The binder covers a largely helical surface of an antitoxin from Rhizobiaceae. Leucine, alanine and isoleucine side chains form a nonpolar strip along this surface, with acidic residues and a few basic ones around it.

Target sequence: MDTVFFSKARAELAGLLDKVNEDASAVEIVRRDKPSAVLMSKEEYESMVETLHLLSSPANASRLLKAKQAIEAGRFSPRHLPDLDDA

The starting design is a lysine-rich, three-helix minibinder of 90 residues: ELDKLKKLKKKLKKVKKKLNKKDGKDLIKKYKKIKKYLKYGKKAYAFYKKAEKNSIDQRIYAVILNLYILKAKKILRKLKKQIKKAKKKQ

Structure prediction before any mutation:
């Protein structure tokens, strides 16, 4: 994760906002003797929150993993996953 | 979401033009990984479109799609940076 000191982040905020949205890269903003913070795109943040919400249910977590495995496997025997292109 | 996949595919095409067999194994590996994640994203999007609106399945496929988009974006950033470095050494 890239690290930027507060004064540079303040001076270059617009460029940092563009960077985190374009590159999906979070930036740590460091301050002297104060807690640091992370700048990230709203899209990445919302995706993380939704993922955590889904994982809070064991049934949903299992469905998420199975769906991901089926997409990555392609040919490895998903028993019956929704492939809805054939509607 | 489909627009994000299309934008990434377009950016990958531009990067491919700057890439050749002599640029090294690592650069080619990154290119191929981005291409793989875009393929997985396209499949996730197809499932997302067919899922019942506002269903748990729709949310699951949206999460999977977004994860692949983010993975592809992160590798593409690294690949662009490495190509720029390689061109400077020439």
């Amino acid at each position: 994760m890239d690290t930027v000191f507060f004064s540079k982040a303040r001076a270059e905020l617009a460029g940092l906002l563009d960077k985190v949205n374009e590159d999906a890269s979070a930036v740590e903003i460091v301050r002297r003797d104060k807690p640091s913070a992370v700048l990230m795109s709203k899209e990445e943040y919302e995706s993380m929150v939704e993922t955590l919400h889904l994982l809070s249910s064991p049934a949903n977590a299992s469905r998420l993993l199975k769906a991901k495995q089926a997409i990555e496997a392609g040919r490895f025997s998903p028993r019956h996953l929704p492939d809805l292109d054939d509607a | 979401e489909l627009d994000k996949l299309k934008k990434l595919k377009k950016k990958l095409k531009k990067v491919k033009k700057k890439l050749n067999k002599k640029d090294g194994k690592d650069l080619i590996k990154k290119y191929k990984k981005i291409k793989k994640y875009l393929k997985y994203g396209k499949k996730a999007y197809a499932f997302y479109k067919k899922a019942e609106k506002n269903s748990i399945d729709q949310r699951i496929y949206a999460v999977i799609l977004n994860l692949y988009i983010l993975k592809a974006k992160k590798i593409l950033r690294k690949l662009k940076k490495q190509i720029k470095k390689a061109k400077k050494k020439q």

All structures and binding changes described here come from a model's predictions, and none is measured. Each variant is built on the baseline, the best design up to that point. Residues belong to the binder unless identified as the target's.

## Variant 1

The variant combining Ala44Tyr, Phe47Leu and Ile56Leu is predicted to bind far worse. In the starting design, Phe47 on helix 2 rests against target Ile71, which Ala44 grazes, while Ile56 on helix 3 just reaches target Asn60 and Arg63. The altered binder cannot be placed reliably on the target. A bulky tyrosine may crowd target Ile71, but the three effects cannot be separated, and no swap is kept.

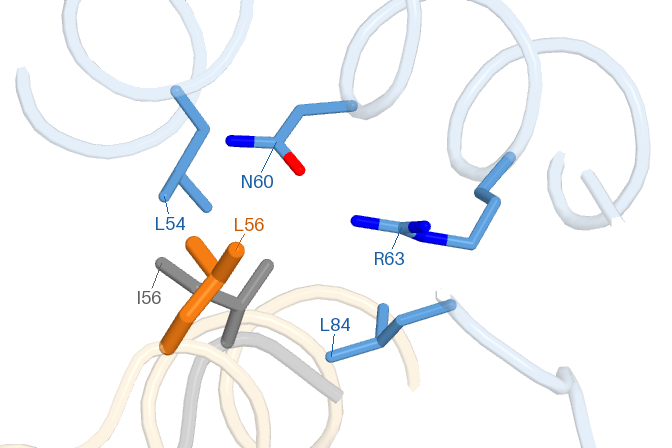
Ile56Leu is shown with target Leu54, Asn60 and Arg63, with the old side chain gray, the new one orange and target residues blue. In every panel, a dashed line is a polar contact in that particular model; the text follows the consensus of the predictions, so the two can differ.

## Variant 2

Asn66Asp leaves predicted binding essentially where it was. On helix 3, Asn66 brushes target Glu43 and Ser47. The similarly sized aspartate settles against that serine, while Ile64 loses contact with target Ile71. The added charge appears tolerated but brings no advantage, so the baseline stands.

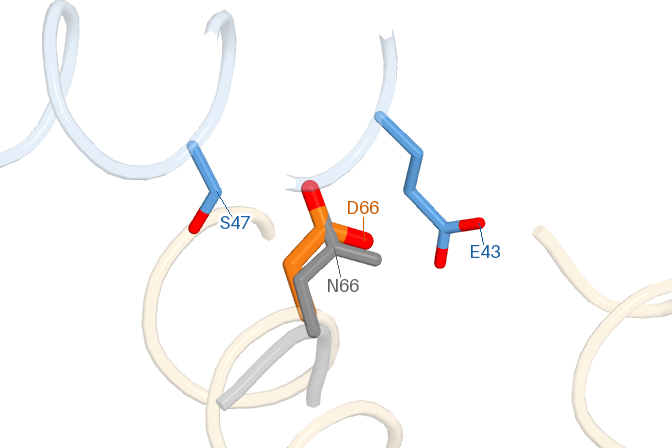
Asn66Asp is shown with target Glu43 and Ser47.

## Variant 3

For Glu1Asp, the prediction is that binding holds. Neither residue makes a lasting target contact from the binder's amino terminus. Shortening a free side chain while preserving its charge would be expected to matter little, and Glu1 stays.

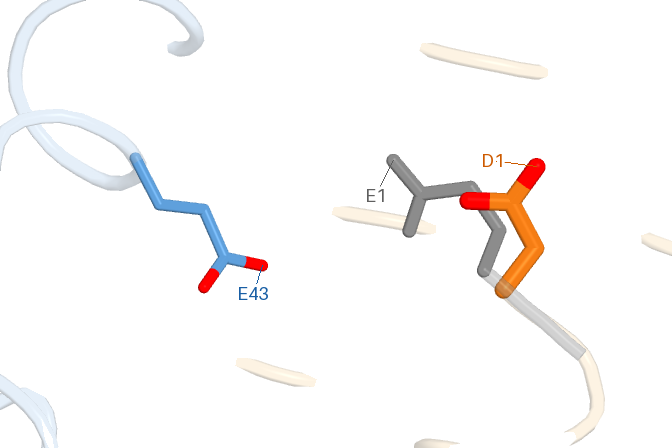
Glu1Asp appears with target Glu43.

## Variant 4

The computed verdict on Arg77Ala is beneficial. Arg77, late in helix 3, lies against target Asp23 and Ser25 without forming a salt bridge to the aspartate. Alanine keeps only the contact with target Asp23, so the contacts alone do not explain the gain. Possibly a small, helix-favoring residue fits here more easily than a long, flexible one whose charge has no close partner. Arg77Ala enters the baseline.

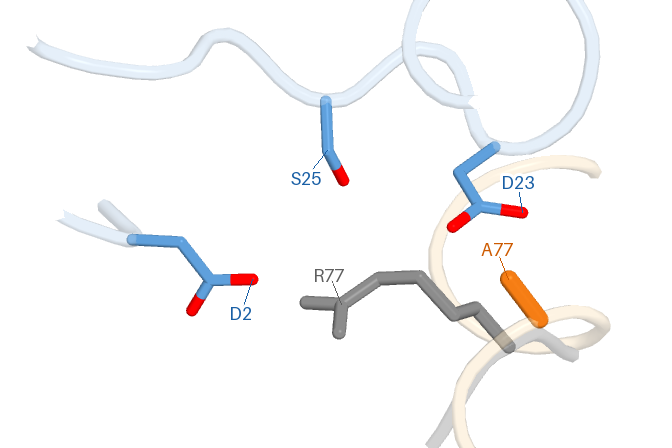
Arg77Ala is drawn with target Asp2, Asp23 and Ser25.

## Variant 5

Tyr68Met pushes modelled binding in neither direction. Tyr68 on helix 3 leans on target Glu72 and hydrogen-bonds to it. Methionine gives up that bond but touches both target Lys68 and Glu72, and binder Leu67 also meets that lysine. The added packing may offset the lost bond. The baseline keeps tyrosine.

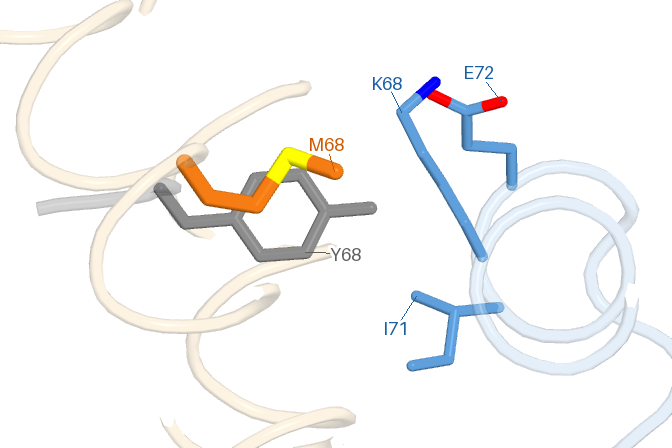
Tyr68Met is shown with target Lys68, Ile71 and Glu72.

## Variant 6

With Ile64Lys, predicted binding worsens sharply. Ile64 on helix 3 sits among target Leu64, Ala67, Lys68 and Ile71, in the middle of the nonpolar strip. With lysine there, no dependable bound arrangement emerges. The likely cause is the cost of burying a positive charge among hydrocarbon groups and beside another lysine. The swap is discarded.

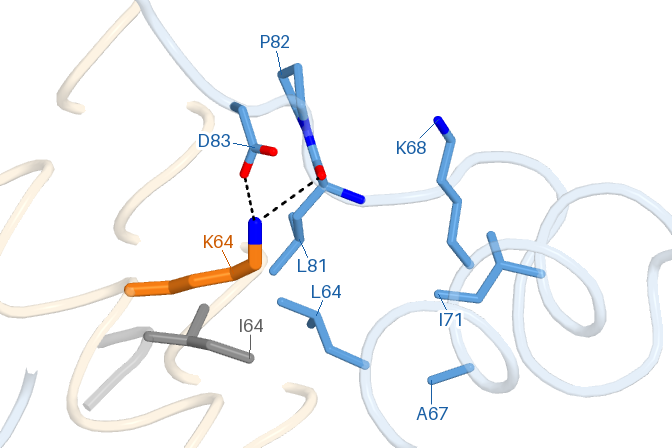
Ile64Lys appears with target residues including Leu64, Ala67, Lys68 and Ile71.

## Variant 7

Together, Asp57Glu, Arg59Met and Ile64Tyr are computed to be detrimental. All lie on helix 3. Glu57 preserves the salt bridge to target Arg63. Met59, however, only skims target Glu50, losing the arginine's salt bridge to it and the contact with target Leu54.

Tyr64 keeps the isoleucine's partners and adds a hydrogen bond to the backbone of target Leu64. Nearby packing shifts, with Tyr68 moving from target Glu72 to target Ile71. Either the lost charge pair or the larger ring could be responsible, and the baseline is unchanged.

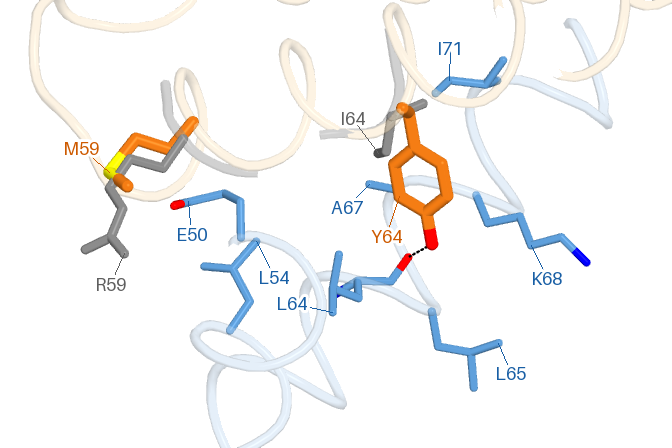
Ile64Tyr and Arg59Met are drawn with target Glu50, Leu54, Leu64, Ala67, Lys68 and Ile71.

## Variant 8

Leu19Ile, Phe47Leu and Ile56Lys jointly push predicted binding downward. Loop position 19 has no stable target contact with either residue, and Lys56, like isoleucine, only grazes target Asn60 and Arg63. Leu47 still meets target Ile71 and also reaches target Phe76. Elsewhere, Arg59 parts from target Leu54 and Tyr61 from target Ile71, suggesting a looser fit along the strip. Both variants containing Phe47Leu so far fare poorly, but neither isolates it. None of these swaps is kept.

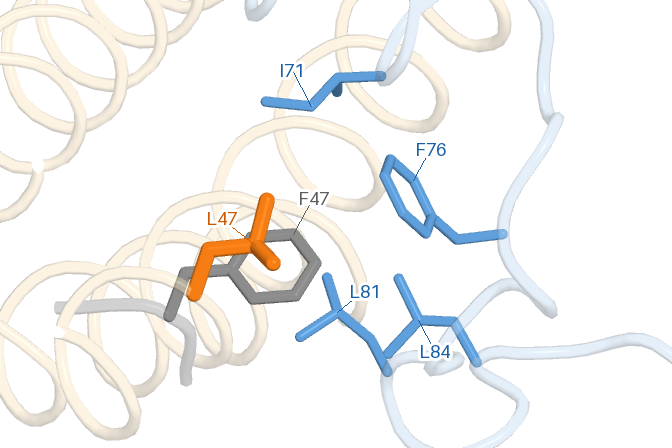
Phe47Leu is shown with target Ile71, Phe76, Leu81 and Leu84.

## Variant 9

For Tyr40Glu, Lys43Arg and Ile60Val, the expected consequence is weaker binding. On helix 2, Glu40 retains the tyrosine's contacts with target Ile71 and Glu72, but brings a negative charge close to the latter. Arg43 stays against target Ile71, adds a hydrogen bond to its backbone and reaches target Gly74.

On helix 3, the shorter Val60 keeps target Arg63 and Leu64 but loses target Leu54, and Tyr68 no longer rests on target Glu72. Repulsion and reduced packing plausibly outweigh the new bond. The baseline stands.

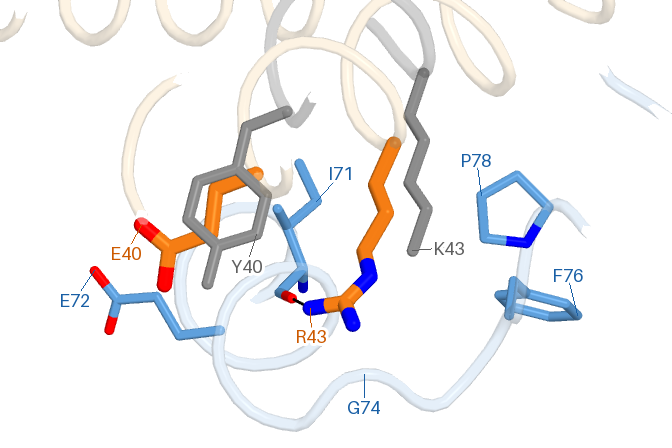
Lys43Arg and Tyr40Glu appear with target Ile71, Glu72 and Gly74.

## Variant 10

The combination of Lys50Gln, Ile64Leu and Lys74Arg is predicted to be beneficial. On helix 2, Gln50 gives up the lysine's hydrogen bond to the backbone of target Asp83 and its contact with target Leu84. Binder Leu64 stays against target Leu64, Ala67 and Lys68 but leaves target Ile71, which Tyr68 now touches.

Farther along helix 3, Lys74 lies against target Ala24 and pairs with target Glu44, whereas Arg74 hydrogen-bonds to the alanine's backbone. Lys71 also ceases to lie near the like charge of target Lys68. Better fit and less repulsion may contribute, though no single swap can be credited. All three enter the baseline.

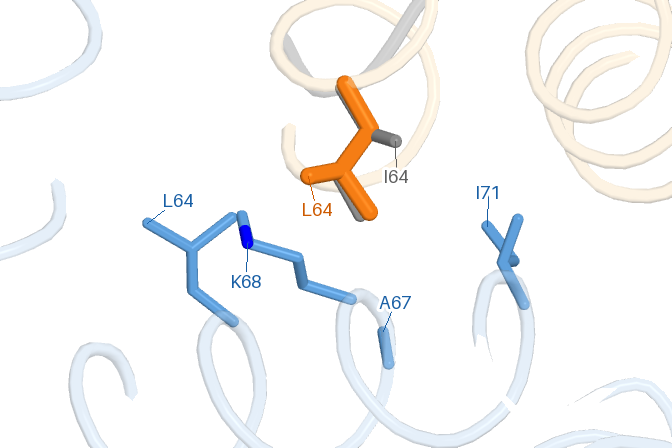
Ile64Leu is drawn with target Leu64, Ala67, Lys68 and Ile71.

## Variant 11

Lys42Ser makes essentially no difference to computed binding. Lys42 on helix 2 has no persistent target partner, and serine only brushes target Leu81 and Leu84 in the carboxy-terminal tail. The position seems peripheral, and the swap is not retained.

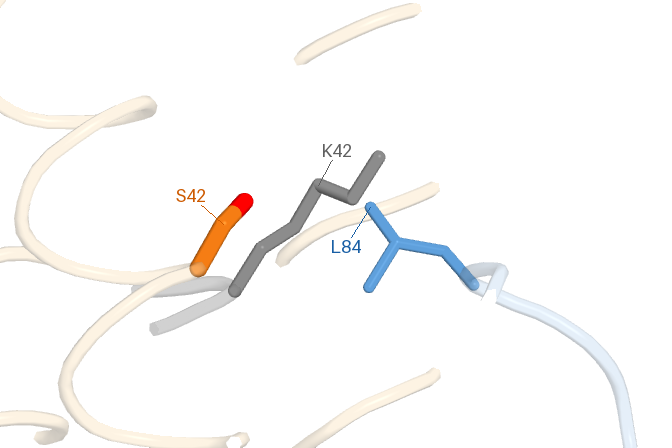
Lys42Ser is shown with target Leu84.

## Variant 12

With Tyr40Leu, Gln50Tyr and Leu64Ile, modelled binding worsens. Leu40 still touches target Ile71 and Glu72, but loses the hydrogen bond that Tyr40 makes to the glutamate's backbone in this baseline. Tyr50 reaches target Pro78, where glutamine had no regular partner. Restoring Ile64 trades contact with target Leu64 for target Ile71.

Elsewhere, Val63 meets target Thr51 and Lys80 pairs with target Glu22, but Lys71 again approaches target Lys68. The result is consistent with a preference for tyrosine at 40 or leucine at 64, without establishing either. The swaps are dropped.

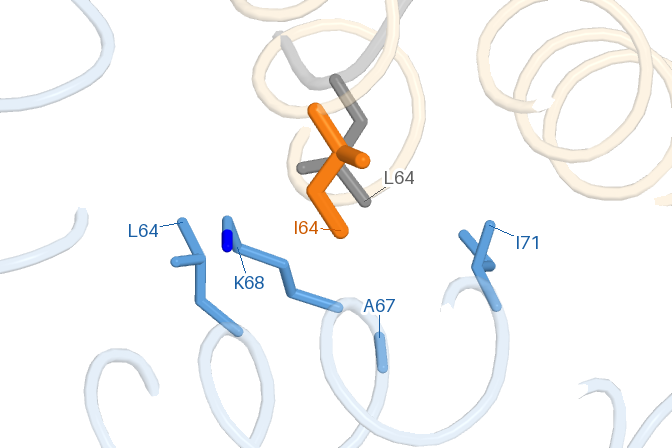
Leu64Ile appears with target Leu64, Ala67, Lys68 and Ile71.

## Variant 13

The prediction for Val63Leu is favorable. Val63 on helix 3 contacts target Glu50 and Leu54, whereas leucine lies across target Ser47, Glu50 and Thr51. Ile56 also settles against target Arg63 and Lys80 forms a salt bridge with target Glu22, although Arg59 leaves target Leu54. Leucine's longer reach probably fills this site better, since even polar residues offer carbon atoms to pack against. Val63Leu joins the baseline.

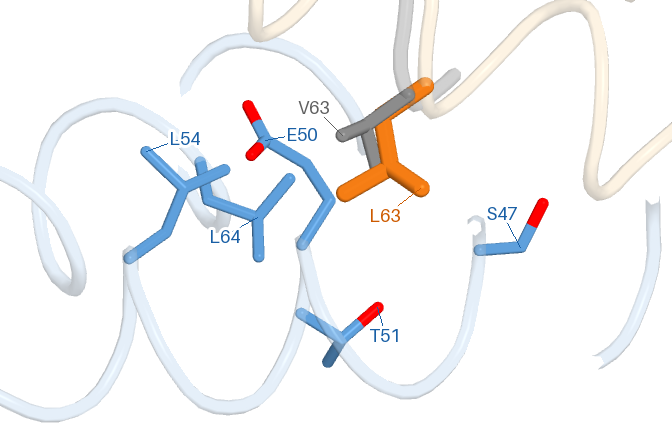
Val63Leu is drawn with target Ser47, Glu50, Thr51 and Leu54.

## Variant 14

Gln50Asp leaves expected binding about level. In the current baseline, Gln50 rests on target Pro78. Aspartate instead hydrogen-bonds to the backbone of target Arg79, while Leu2 meets target Pro82 and Ala46 meets target Leu81. These rearranged contacts with the tail appear to bring little net benefit, and glutamine stays.

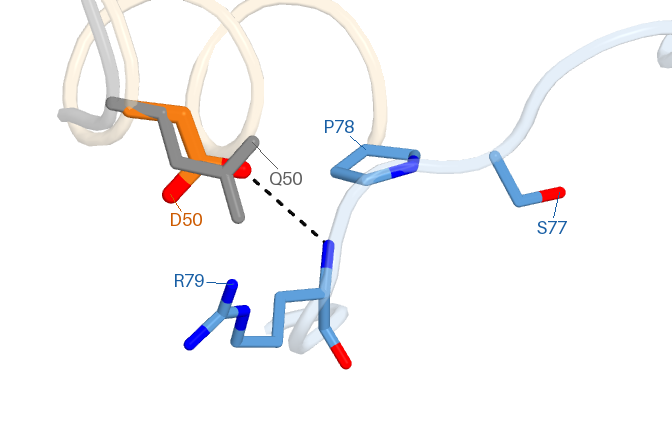
Gln50Asp is shown with target Ser77, Pro78 and Arg79.

## Variant 15

When Lys42Ser is made on the updated baseline, predicted binding holds. Lys42 now touches target Leu84, and serine does the same. As in variant 11, neither the length nor the charge of lysine seems necessary here. The baseline is unchanged.

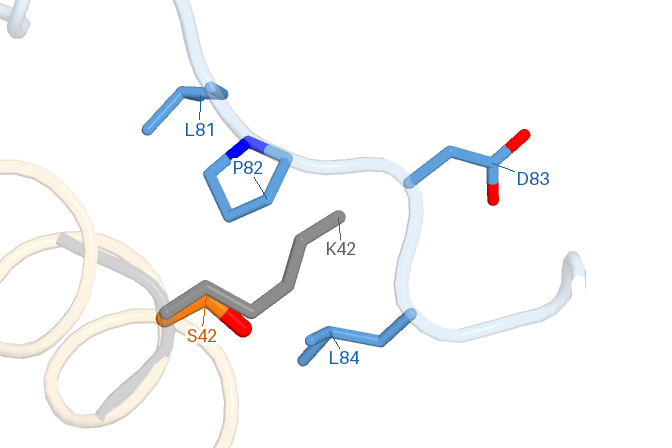
Lys42Ser appears with target Leu81, Pro82, Asp83 and Leu84.

## Variant 16

Asn66Met is computed to be inconsequential. Methionine lies against target Glu43, where asparagine only skims target Glu43 and Ser47. Taken with Asn66Asp, this suggests a tolerant edge position where closer contact adds little. The swap is not kept.

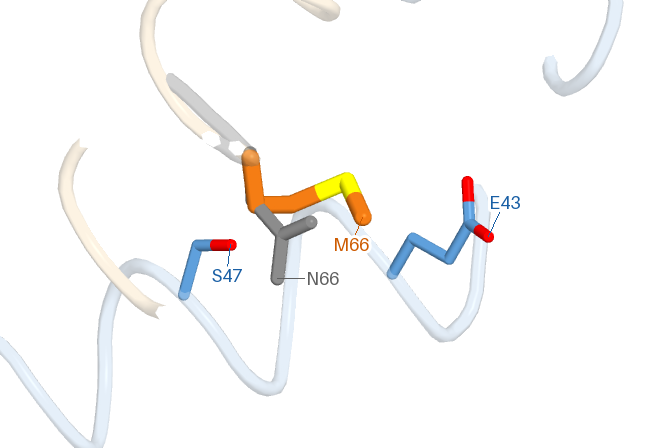
Asn66Met is drawn with target Glu43 and Ser47.

## Final design and target preferences

The best design overall is variant 13, which carries Lys50Gln, Val63Leu, Ile64Leu, Lys74Arg and Arg77Ala. It is predicted to bind far better than the starting design, and its interface is modelled with confidence.

Final sequence: ELDKLKKLKKKLKKVKKKLNKKDGKDLIKKYKKIKKYLKYGKKAYAFYKQAEKNSIDQRIYALLLNLYILKAKRILAKLKKQIKKAKKKQ

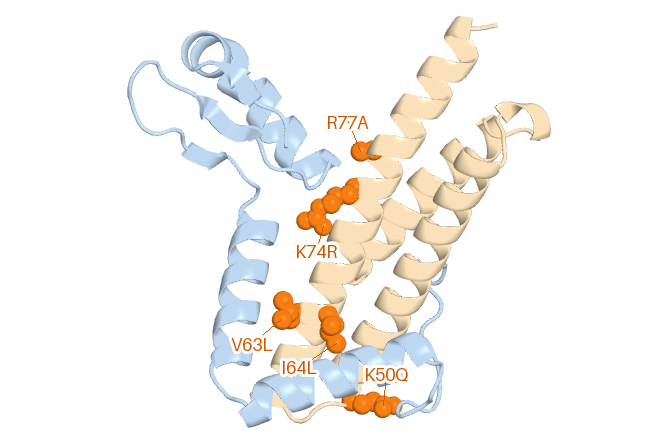
The final complex shows the target in pale blue and the binder in pale orange, with side chains that differ from the start as orange spheres.

The predictions favor a nonpolar center on helix 3. In the final model, binder Leu64 contacts target Leu64, Ala67, Lys68 and Ile71, with Ile60 and Tyr61 covering the same strip. Tyr40, Lys43, Phe47 and Tyr68 gather around target Ile71, although methionine serves about equally well at 68. The clearest gains come from leucine over valine at 63 and alanine over arginine at 77, each tested alone. Support for leucine over isoleucine at 64 comes only from combined swaps.

Around this center, the favored design matches the target's charges. Asp57 pairs with target Arg63, Arg59 with target Glu50, Lys4 and Lys73 with target Glu43, Arg74 with target Glu44, and Lys11 and Lys80 with target Glu22. Positions 1, 42, 50 and 66 tolerate the single swaps tried.

Above all, the predictions argue against lysine in the nonpolar site at 64. More tentatively, because the evidence comes from combinations, they disfavor a bulky ring there, an acid at 40 beside target Glu72, smaller side chains at 47 and 60, and loss of the Arg59 salt bridge.